# Substitutions in an antibody Fv designed against NapD

The target was the chaperone NapD from Lysobacter. Its binding site combined a sheet bearing acidic and hydrophobic side chains with a neighbouring helix and loops.

Target sequence: MTAVAANAELHIASFVVQHRPEAALAMTAKIRESGDMELARAGEFRSIVLCECENQYAILDRIDALRAVPGVLNVALVYHHAEPREALKSPMPVAPALDANDHGVAP

Starting Fv: VH: QVHLEESGGGLVKPGGSLRLSCVASGFTYPGGGMSWIRQAPGKGLEWLSYINLPSGIISNADSMKGRFTISRDNARSSLYLQVHSLRVEDTAVYYCARRTFKTEDGPGVKYHWGQGTLVTVSS VL: QSALTQPPSASGTPGQRVTISCSGSSSNIGLVLVHWYQQLPGTAPKLLIYSYNKRPSGVPDRFSGSRSGTSASLAISGLRSEDEADYYCAAEGYRDSDLVFGTGTKVTVL

Predicted complex (target, then binder):
Amino acid sequence: MTAVAANAELHIASFVVQHRPEAALAMTAKIRESGDMELARAGEFRSIVLCECENQYAILDRIDALRAVPGVLNVALVYHHAEPREALKSPMPVAPALDANDHGVAP
Amino acid sequence: QVHLEESGGGLVKPGGSLRLSCVASGFTYPGGGMSWIRQAPGKGLEWLSYINLPSGIISNADSMKGRFTISRDNARSSLYLQVHSLRVEDTAVYYCARRTFKTEDGPGVKYHWGQGTLVTVSS
Amino acid sequence: QSALTQPPSASGTPGQRVTISCSGSSSNIGLVLVHWYQQLPGTAPKLLIYSYNKRPSGVPDRFSGSRSGTSASLAISGLRSEDEADYYCAAEGYRDSDLVFGTGTKVTVL
Repeated sequence: MTAVAANAELHIASFVVQHRPEAALAMTAKIRESGDMELARAGEFRSIVLCECENQYAILDRIDALRAVPGVLNVALVYHHAEPREALKSPMPVAPALDANDHGVAP
Repeated sequence: QVHLEESGGGLVKPGGSLRLSCVASGFTYPGGGMSWIRQAPGKGLEWLSYINLPSGIISNADSMKGRFTISRDNARSSLYLQVHSLRVEDTAVYYCARRTFKTEDGPGVKYHWGQGTLVTVSS
Repeated sequence: QSALTQPPSASGTPGQRVTISCSGSSSNIGLVLVHWYQQLPGTAPKLLIYSYNKRPSGVPDRFSGSRSGTSASLAISGLRSEDEADYYCAAEGYRDSDLVFGTGTKVTVL
């Protein structure tokens, strides 16, 4: 039986990060080392970050961690969706420009 | 234990097309992504494309030049690479790889590789 | 993105220490995690070292990785005949979750 408990959810979030160009190195390192974030688009002053966490508090922790990087000016949560992990075996809808509100990406 | 099995390779004439497949097992489908990587005979490894599984966001190497299209079917735990307008230099073993978060040794990124499928482009 | 540079070959006798360098066009090594792969003839690459110095379960401790500035290194201590293989470094791409591979190093055990 696959349990559907509080820890059995996958939270998918995307952030828009506004930053100075010189923050890119430290920001990318933080993202790569986290184990649950990835840099989806890298820009000179704005970047898009995806986060796949176990709960909403982990998302907040990741936002705080990025905000603490010197040269990061703002981190805005622009999409957040939570689903039971069992539902992730079903086809997921396509995420339109990282601003979809409830579902991941469909095949 | 993550297991990946590629298929769909074979002999094809220049200008032809193939659809490569990769079936994944041995993990819950929570997150991360999958890549295609190739290795021409006697050459090094070349990353081709990556898809984030939940979001479907795709990253492609410049070398693909629009001739290859990555896709996935999460319900079948499958990854695809549609290859068009094949050239002799596309002859290679094509590997799929699963990028996962969190390793048994703590936080980090780990890749699991299949055994590859050979594509031979020959006139 | 250009490939990471590795020496094309390295050699040693059994028991020796062999070191393989990996260097990028400056910030690639400094921005992203560096991994090392061993490829025995006719097989898929096998992960030896991830995150520049971490060893997955099952990899002998005679394999070690390090970073210095914008370069990374793999060391094989106590070289054994079964270590004869191709070795590749890889770094995660600075823009996306791609991999940039090194040019590869053939290790020969004399």

All structures and binding effects described here were predicted by computation, and none was measured. Numbering is sequential along each chain, without an antibody scheme. Binder residues are labelled heavy or light, and all others belong to the target.

Initially, the heavy chain met target Glu38, Glu52 and the nonpolar Ile12, Leu50 and Leu88, while the light chain gathered around target Arg32.

## Heavy S55M and K110F

Predicted binding improved with heavy S55M and K110F, and this candidate became the working design. In CDR-H2, heavy Ser55 had only grazed Leu50 and Ala95, whereas methionine packed against both and Tyr79 in a shifted pose. Heavy position 110 made no lasting contact before or after. Better filling of a nonpolar patch was a plausible cause, although neither substitution was tested alone.

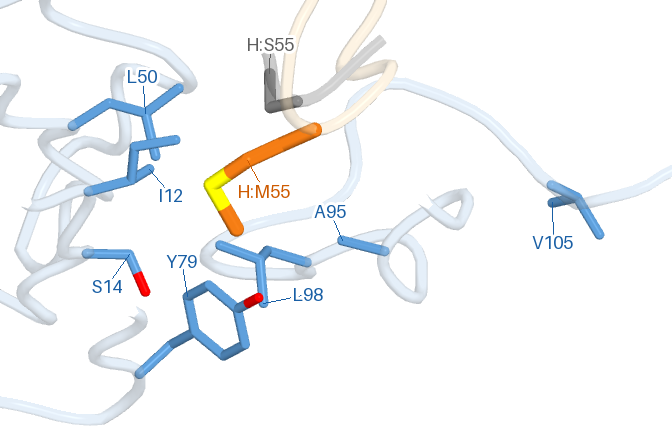
Heavy S55M near target Leu50, Tyr79 and Ala95, with the old side chain gray, the new one orange and target residues blue. Each close-up shows one of several predicted models, with close polar atoms joined by dashes; the text follows the consensus of the predictions, so the two can differ.

## Heavy K102I with light L33M and Y94F

This candidate, combining heavy K102I with light L33M and Y94F, scored far below the working design. Heavy Lys102 had hydrogen-bonded to the backbone of Ser34 and Gly35, light Leu33 had rested on Arg32, and light Tyr94 on Ala24 and Leu25. No reliable pose emerged, so the loss could not be traced to particular contacts.

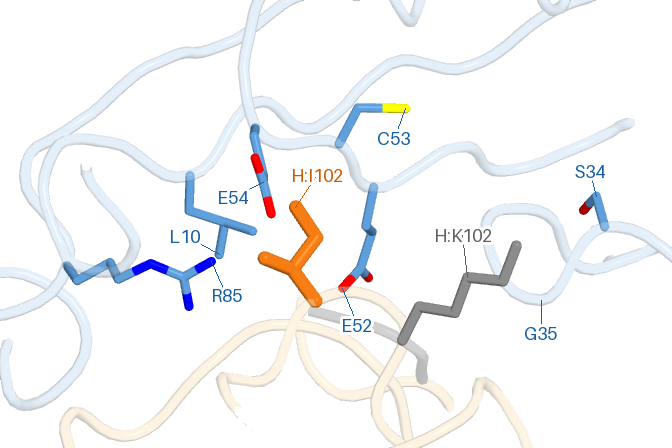
Heavy K102I near target Ser34 and Gly35.

## Heavy Y50F, F101Y and K102S

With heavy Y50F, F101Y and K102S, predicted affinity decreased sharply. The original residues had contacted Glu38, Asp36, Glu52 and the backbone around Gly35. Phenylalanine lacks the hydroxyl with which heavy Tyr50 could bond to Glu38, but the new complex was too uncertain to confirm that explanation.

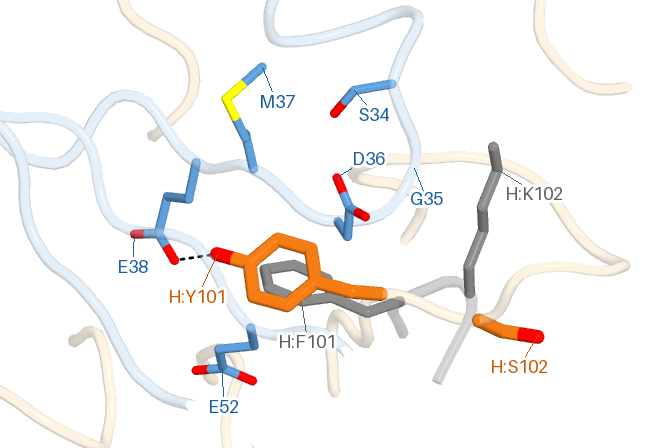
Heavy F101Y and K102S near target Gly35, Asp36 and Glu38.

## Light V32Q and L33R

The modelled interaction got weaker with light V32Q and L33R in CDR-L1. The valine had lain against Thr28 and Ala29 and the leucine against Arg32, but both replacements merely brushed Arg32 as the pose moved. Polar side chains probably suited this helix face less well, especially a positive one beside the target's arginine.

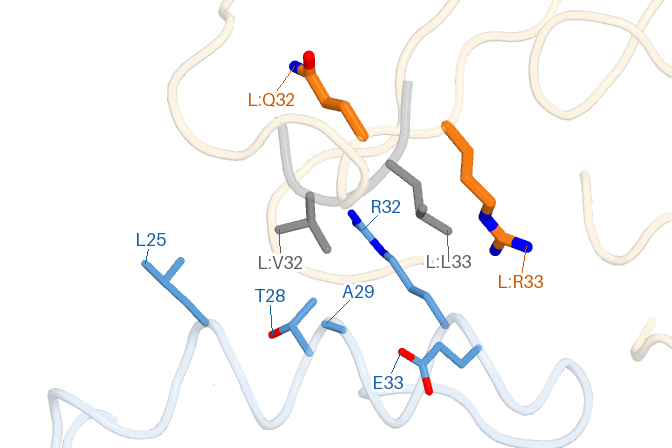
Light V32Q and L33R near target Thr28, Ala29 and Arg32.

## Heavy P30S, Y50H and F101M

Heavy P30S, Y50H and F101M left predicted binding essentially unchanged and were not kept. The serine traded packing on Leu88 and Met92 for a hydrogen bond to Glu83. The histidine preserved a bond to Glu38, and the methionine covered much the same surface as phenylalanine. Gains in the shifted pose may have offset losses, including the salt bridge from heavy Arg99 to Glu38.

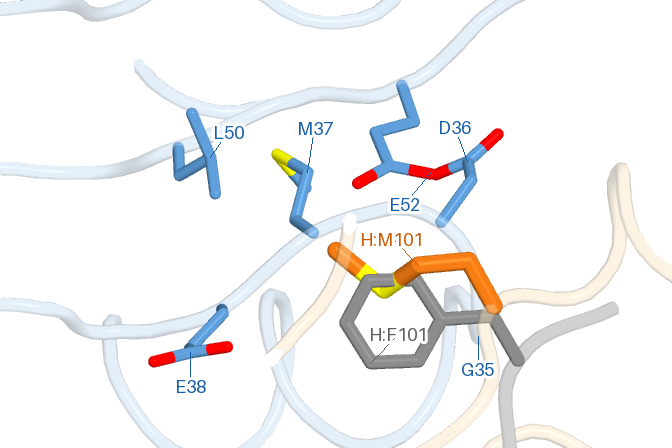
Heavy F101M near target Asp36, Met37, Glu38 and Glu52.

## Heavy Y29V with light G93Q

Pairing heavy Y29V with light G93Q reduced predicted binding. The valine retained contact with Leu88 and added Leu10, and the glutamine kept the backbone hydrogen bond to Arg32. Target Glu52 lost a bond to heavy Gly32 but gained one to heavy Thr103. These contacts did not readily explain the decline.

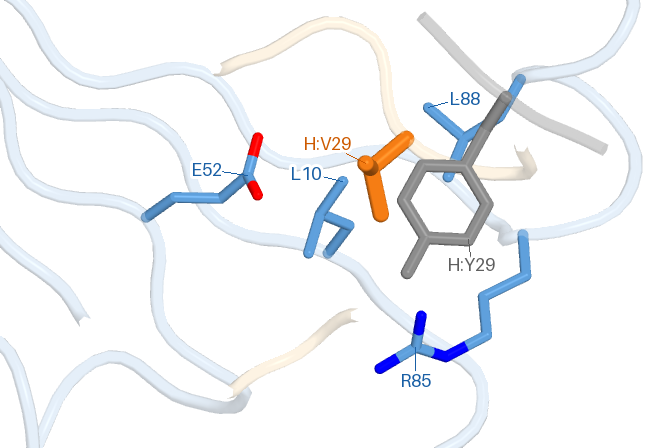
Heavy Y29V near target Leu10 and Leu88.

## Heavy P54V and M55E with light D96T

Predicted binding was weaker after heavy P54V and M55E with light D96T. Heavy Pro54 had touched Ile12, heavy Met55 had sat among Leu50, Tyr79 and Ala95, and light Asp96 had made a backbone hydrogen bond to Arg32. Placing glutamate in a nonpolar patch may have been costly, but there was no dependable pose to show it.

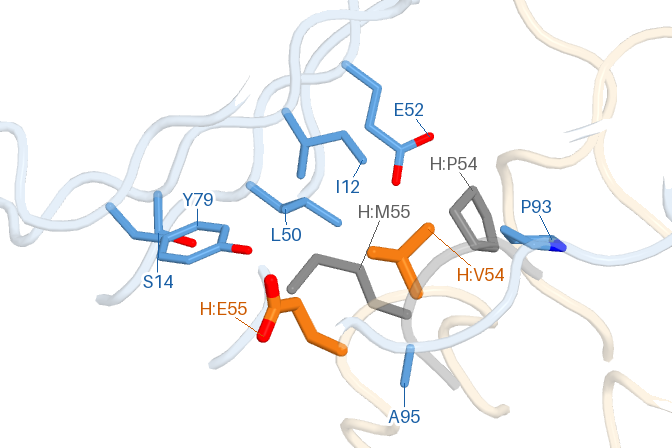
Heavy M55E and P54V near target Ile12, Leu50 and Tyr79.

## Heavy P54I with light R95K

The candidate carrying heavy P54I and light R95K scored about level with the working design and was set aside. Isoleucine contacted Ile12 as proline had, and light position 95 stayed at the margin of the interface. Both substitutions preserved side-chain character, which may explain why they were tolerated despite a change in pose.

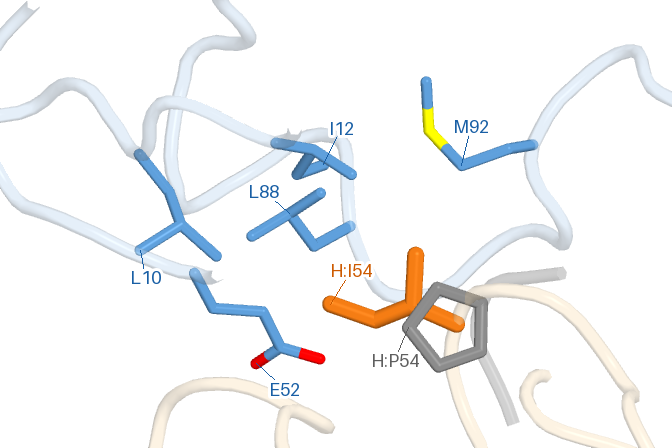
Heavy P54I near target Ile12.

## Heavy Y29R and P54I

Predicted affinity increased with heavy Y29R and P54I, and both entered the working design. In CDR-H1, the tyrosine had leaned on Leu88. The arginine instead lay against Leu10 and formed a salt bridge with Glu52, although near the like charge of Arg85. The isoleucine reached Leu50 as well as Ile12, and the backbone bond to Glu52 passed from heavy Gly32 to heavy Gly31. Since the previous candidate had included heavy P54I without benefit, the new charge pair was the likelier contributor.

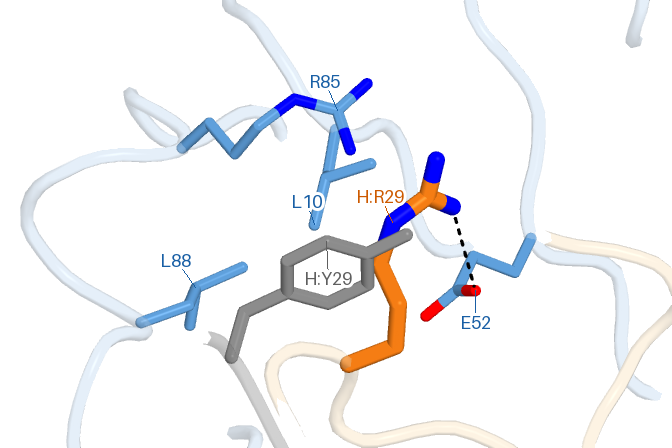
Heavy Y29R near target Leu10, Glu52 and Arg85.

## Heavy R29G, F101Y and K102S

Together, heavy R29G, F101Y and K102S weakened the modelled interaction. Glycine gave up the salt bridge to Glu52, and heavy Glu104 lost its own to Arg85. The tyrosine added a hydrogen bond to Glu38 and the serine kept the backbone bond to Gly35, apparently too little to compensate for the missing charge pairs.

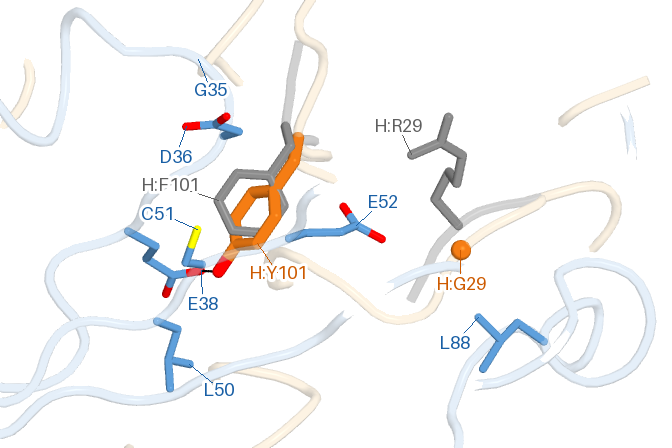
Heavy F101Y and R29G near target Glu38, Glu52 and Leu88.

## Heavy P30R and N52T

Predicted binding was greatly reduced by heavy P30R and N52T. The proline had nestled against Leu10, Glu52, Leu88 and Pro93. The arginine kept Leu88, formed a salt bridge with Glu83 and bonded to the Ala87 backbone. The threonine touched Leu50 but lost the asparagine's hydrogen bond to Glu38, and the shifted pose shed packing on Leu98, Ala100 and Glu33. This mix did not clearly account for so large a drop.

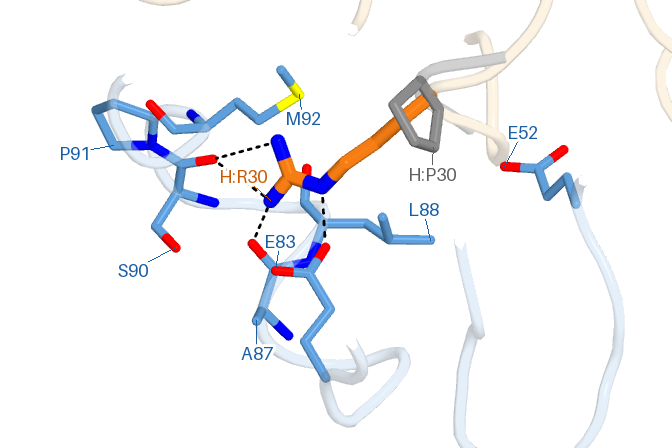
Heavy P30R near target Glu83, Ala87 and Leu88.

## Heavy P30L and N52S

A candidate with heavy P30L and N52S scored below the working design. Leucine only skimmed Glu52 and Leu88, where proline had packed. Serine did not reproduce the asparagine's hydrogen bond to Glu38, and heavy Tyr50 also lost its bond to that residue, suggesting a looser fit around both glutamates.

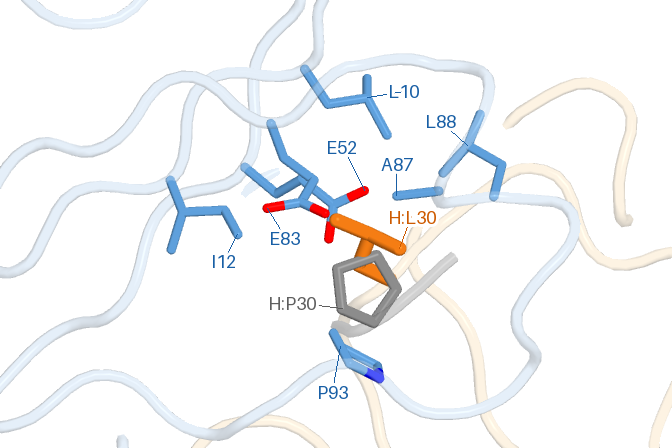
Heavy P30L near target Glu52 and Leu88.

## Heavy P30Q and G32K

The modelled interaction got much weaker with heavy P30Q and G32K. Glutamine replaced the proline's packing with a glancing contact on Met92. Lysine reached Glu38, which glycine had scarcely met, but the pose moved and heavy Gly31 lost its backbone bond to Glu52. The added bulk may have displaced CDR-H1.

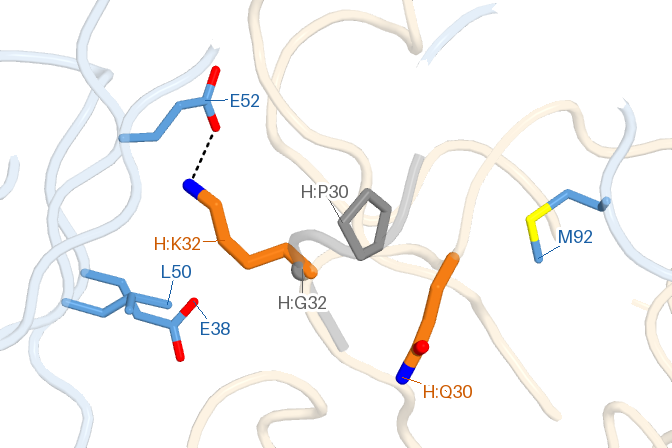
Heavy P30Q and G32K near target Glu38, Glu52 and Met92, with the old binder laid onto the new pose.

## Heavy R99N with light L33I and G93A

Predicted affinity decreased steeply with heavy R99N plus light L33I and G93A. In CDR-H3, asparagine made no stable contact, removing both the salt bridge to Glu38 and a like charge near Arg32. Light Ile33 kept Arg32 but lost Glu33, and light Ala93 lacked the glycine's backbone bond to Arg32. The lost polar contacts probably outweighed any relief of repulsion.

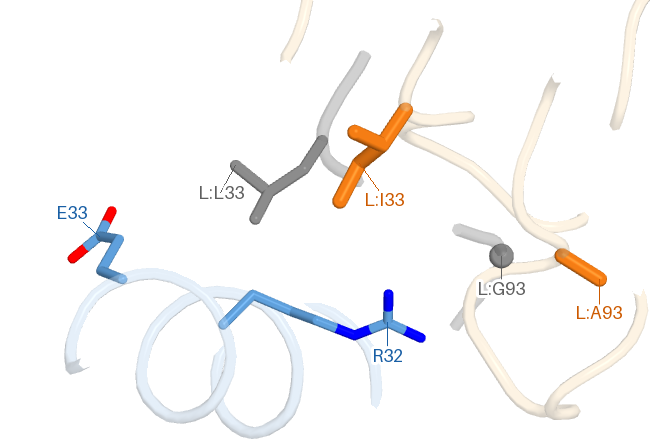
Light L33I and G93A near target Arg32 and Glu33.

## Heavy I57D with light D96V

Heavy I57D with light D96V gave weaker predicted binding. The new aspartate exchanged packing on Ala40, Arg41 and Ala100 for a salt bridge to Arg41. The valine removed a negative charge near Glu38 but lost contact with Leu39, and light Glu92 lost a backbone bond to Arg32. Better charge matching seemingly did not repay those losses.

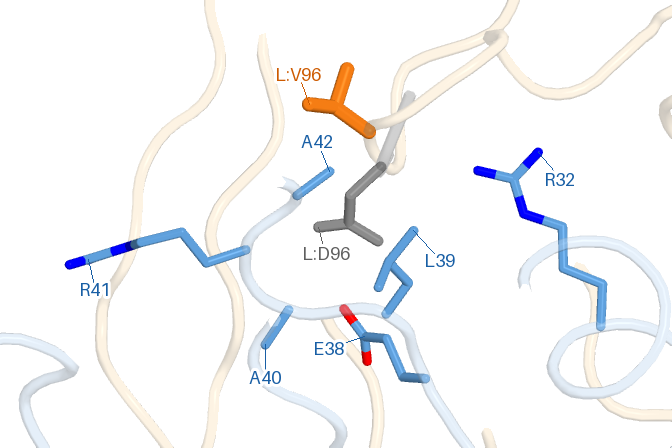
Light D96V near target Arg32, Glu38 and Leu39.

## Heavy G31K and G32H

Introducing heavy G31K and G32H made predicted binding far weaker. The lysine replaced the glycine's backbone bond to Glu52 with a salt bridge and touched Ile12 and Met92, while the histidine hardly engaged the target. Contacts rearranged along CDR-H1 without clearly explaining the loss, though the loop may need the small size or flexibility of glycine.

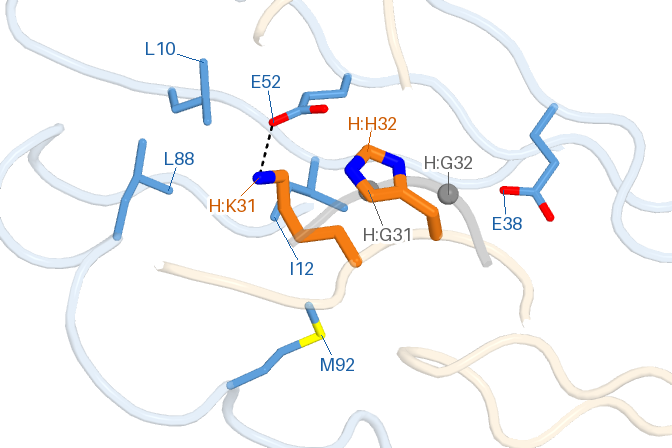
Heavy G31K and G32H near target Ile12, Glu38 and Glu52.

## Heavy G31Y and I57L

Predicted binding was reduced with heavy G31Y and I57L. Tyrosine reached Leu88 and Met92 but gave up the backbone bond to Glu52, and leucine retained only Ala40 among the isoleucine's partners. Heavy Phe101 also lost Gly35 and Met37, consistent with bulk at heavy position 31 disturbing the fit.

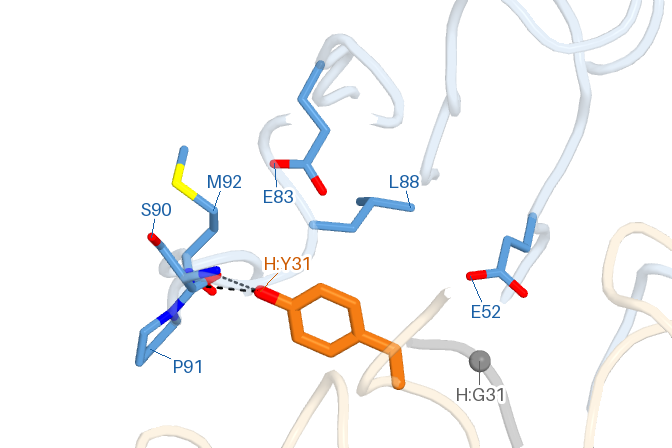
Heavy G31Y near target Glu52, Leu88 and Met92.

## Heavy P30R with light V32Y and R95L

The modelled interaction got stronger with heavy P30R plus light V32Y and R95L, and all were kept. In place of the proline's packing, heavy Arg30 paired with Glu83, bonded to the backbone of Ala87, Leu88 and Ser90, and lay against Ile12 and Met92. The light positions, previously marginal, also engaged: light Tyr32 met Leu25, while light Leu95 packed against Leu39 and Arg41 and made a backbone bond to Arg32. Removing a positive charge near those target arginines may have helped.

Heavy P30R had scored far below the working design when paired with heavy N52T, so its accompanying substitutions mattered. The bond from heavy position 52 to Glu38 disappeared in both candidates and could not explain the difference.

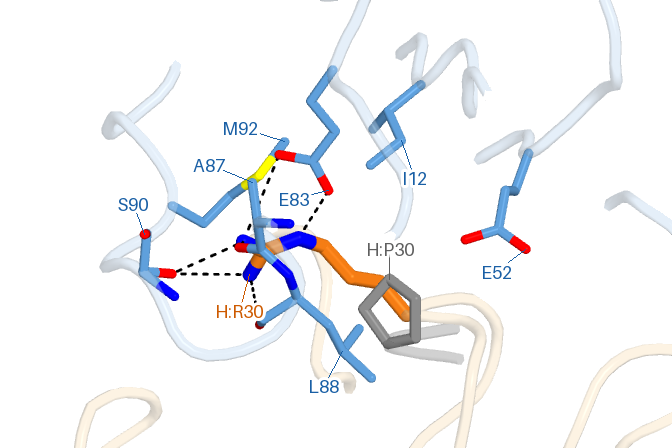
Heavy P30R near target Glu83, Ala87, Leu88 and Ser90.

## The final design

The last candidate was the best overall and scored far above the starting Fv, with moderate confidence in its predicted interface. It carried heavy Y29R, P30R, P54I, S55M and K110F, and light V32Y and R95L.

Final Fv: VH: QVHLEESGGGLVKPGGSLRLSCVASGFTRRGGGMSWIRQAPGKGLEWLSYINLIMGIISNADSMKGRFTISRDNARSSLYLQVHSLRVEDTAVYYCARRTFKTEDGPGVFYHWGQGTLVTVSS VL: QSALTQPPSASGTPGQRVTISCSGSSSNIGLYLVHWYQQLPGTAPKLLIYSYNKRPSGVPDRFSGSRSGTSASLAISGLRSEDEADYYCAAEGYLDSDLVFGTGTKVTVL

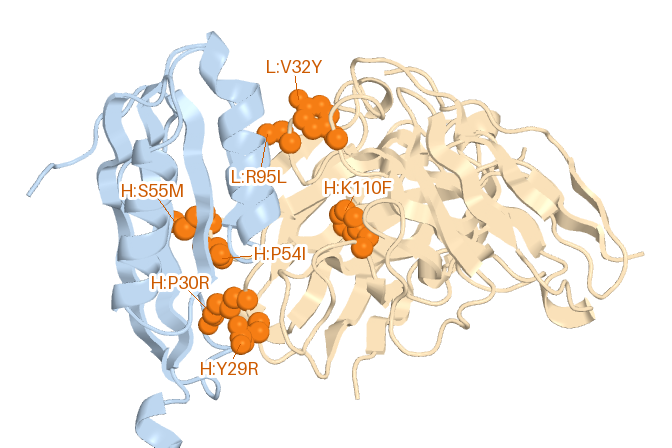
The final complex, with the target pale blue, the binder pale orange and side chains that differ from the start as orange spheres.

## What NapD wants from a binder

The predictions favored arginines at heavy positions 29, 30 and 99, facing target Glu52, Glu83 and Glu38 respectively, with a hydrogen-bond donor at heavy position 50 also serving Glu38. They favored hydrophobic side chains at heavy positions 54, 55 and 57 over Ile12, Leu50 and Ala40, and a large nonpolar residue at heavy position 101 across Gly35 to Glu38. On the light chain, the preferred arrangement placed aromatic or aliphatic residues at positions 32, 94 and 95 against the helix and Leu39. Light Glu92, light Asp96 and the CDR-L3 backbone held target Arg32.

The predictions disfavored bulky replacements for heavy Gly31 and Gly32, acidic residues at heavy positions 55 and 57, polar or positive residues at light positions 32 and 33, and removal of heavy Arg29 or Arg99. A new salt bridge did not ensure stronger predicted binding when packing or backbone hydrogen bonds were lost. Because every candidate combined substitutions, these preferences for individual positions remain inferences.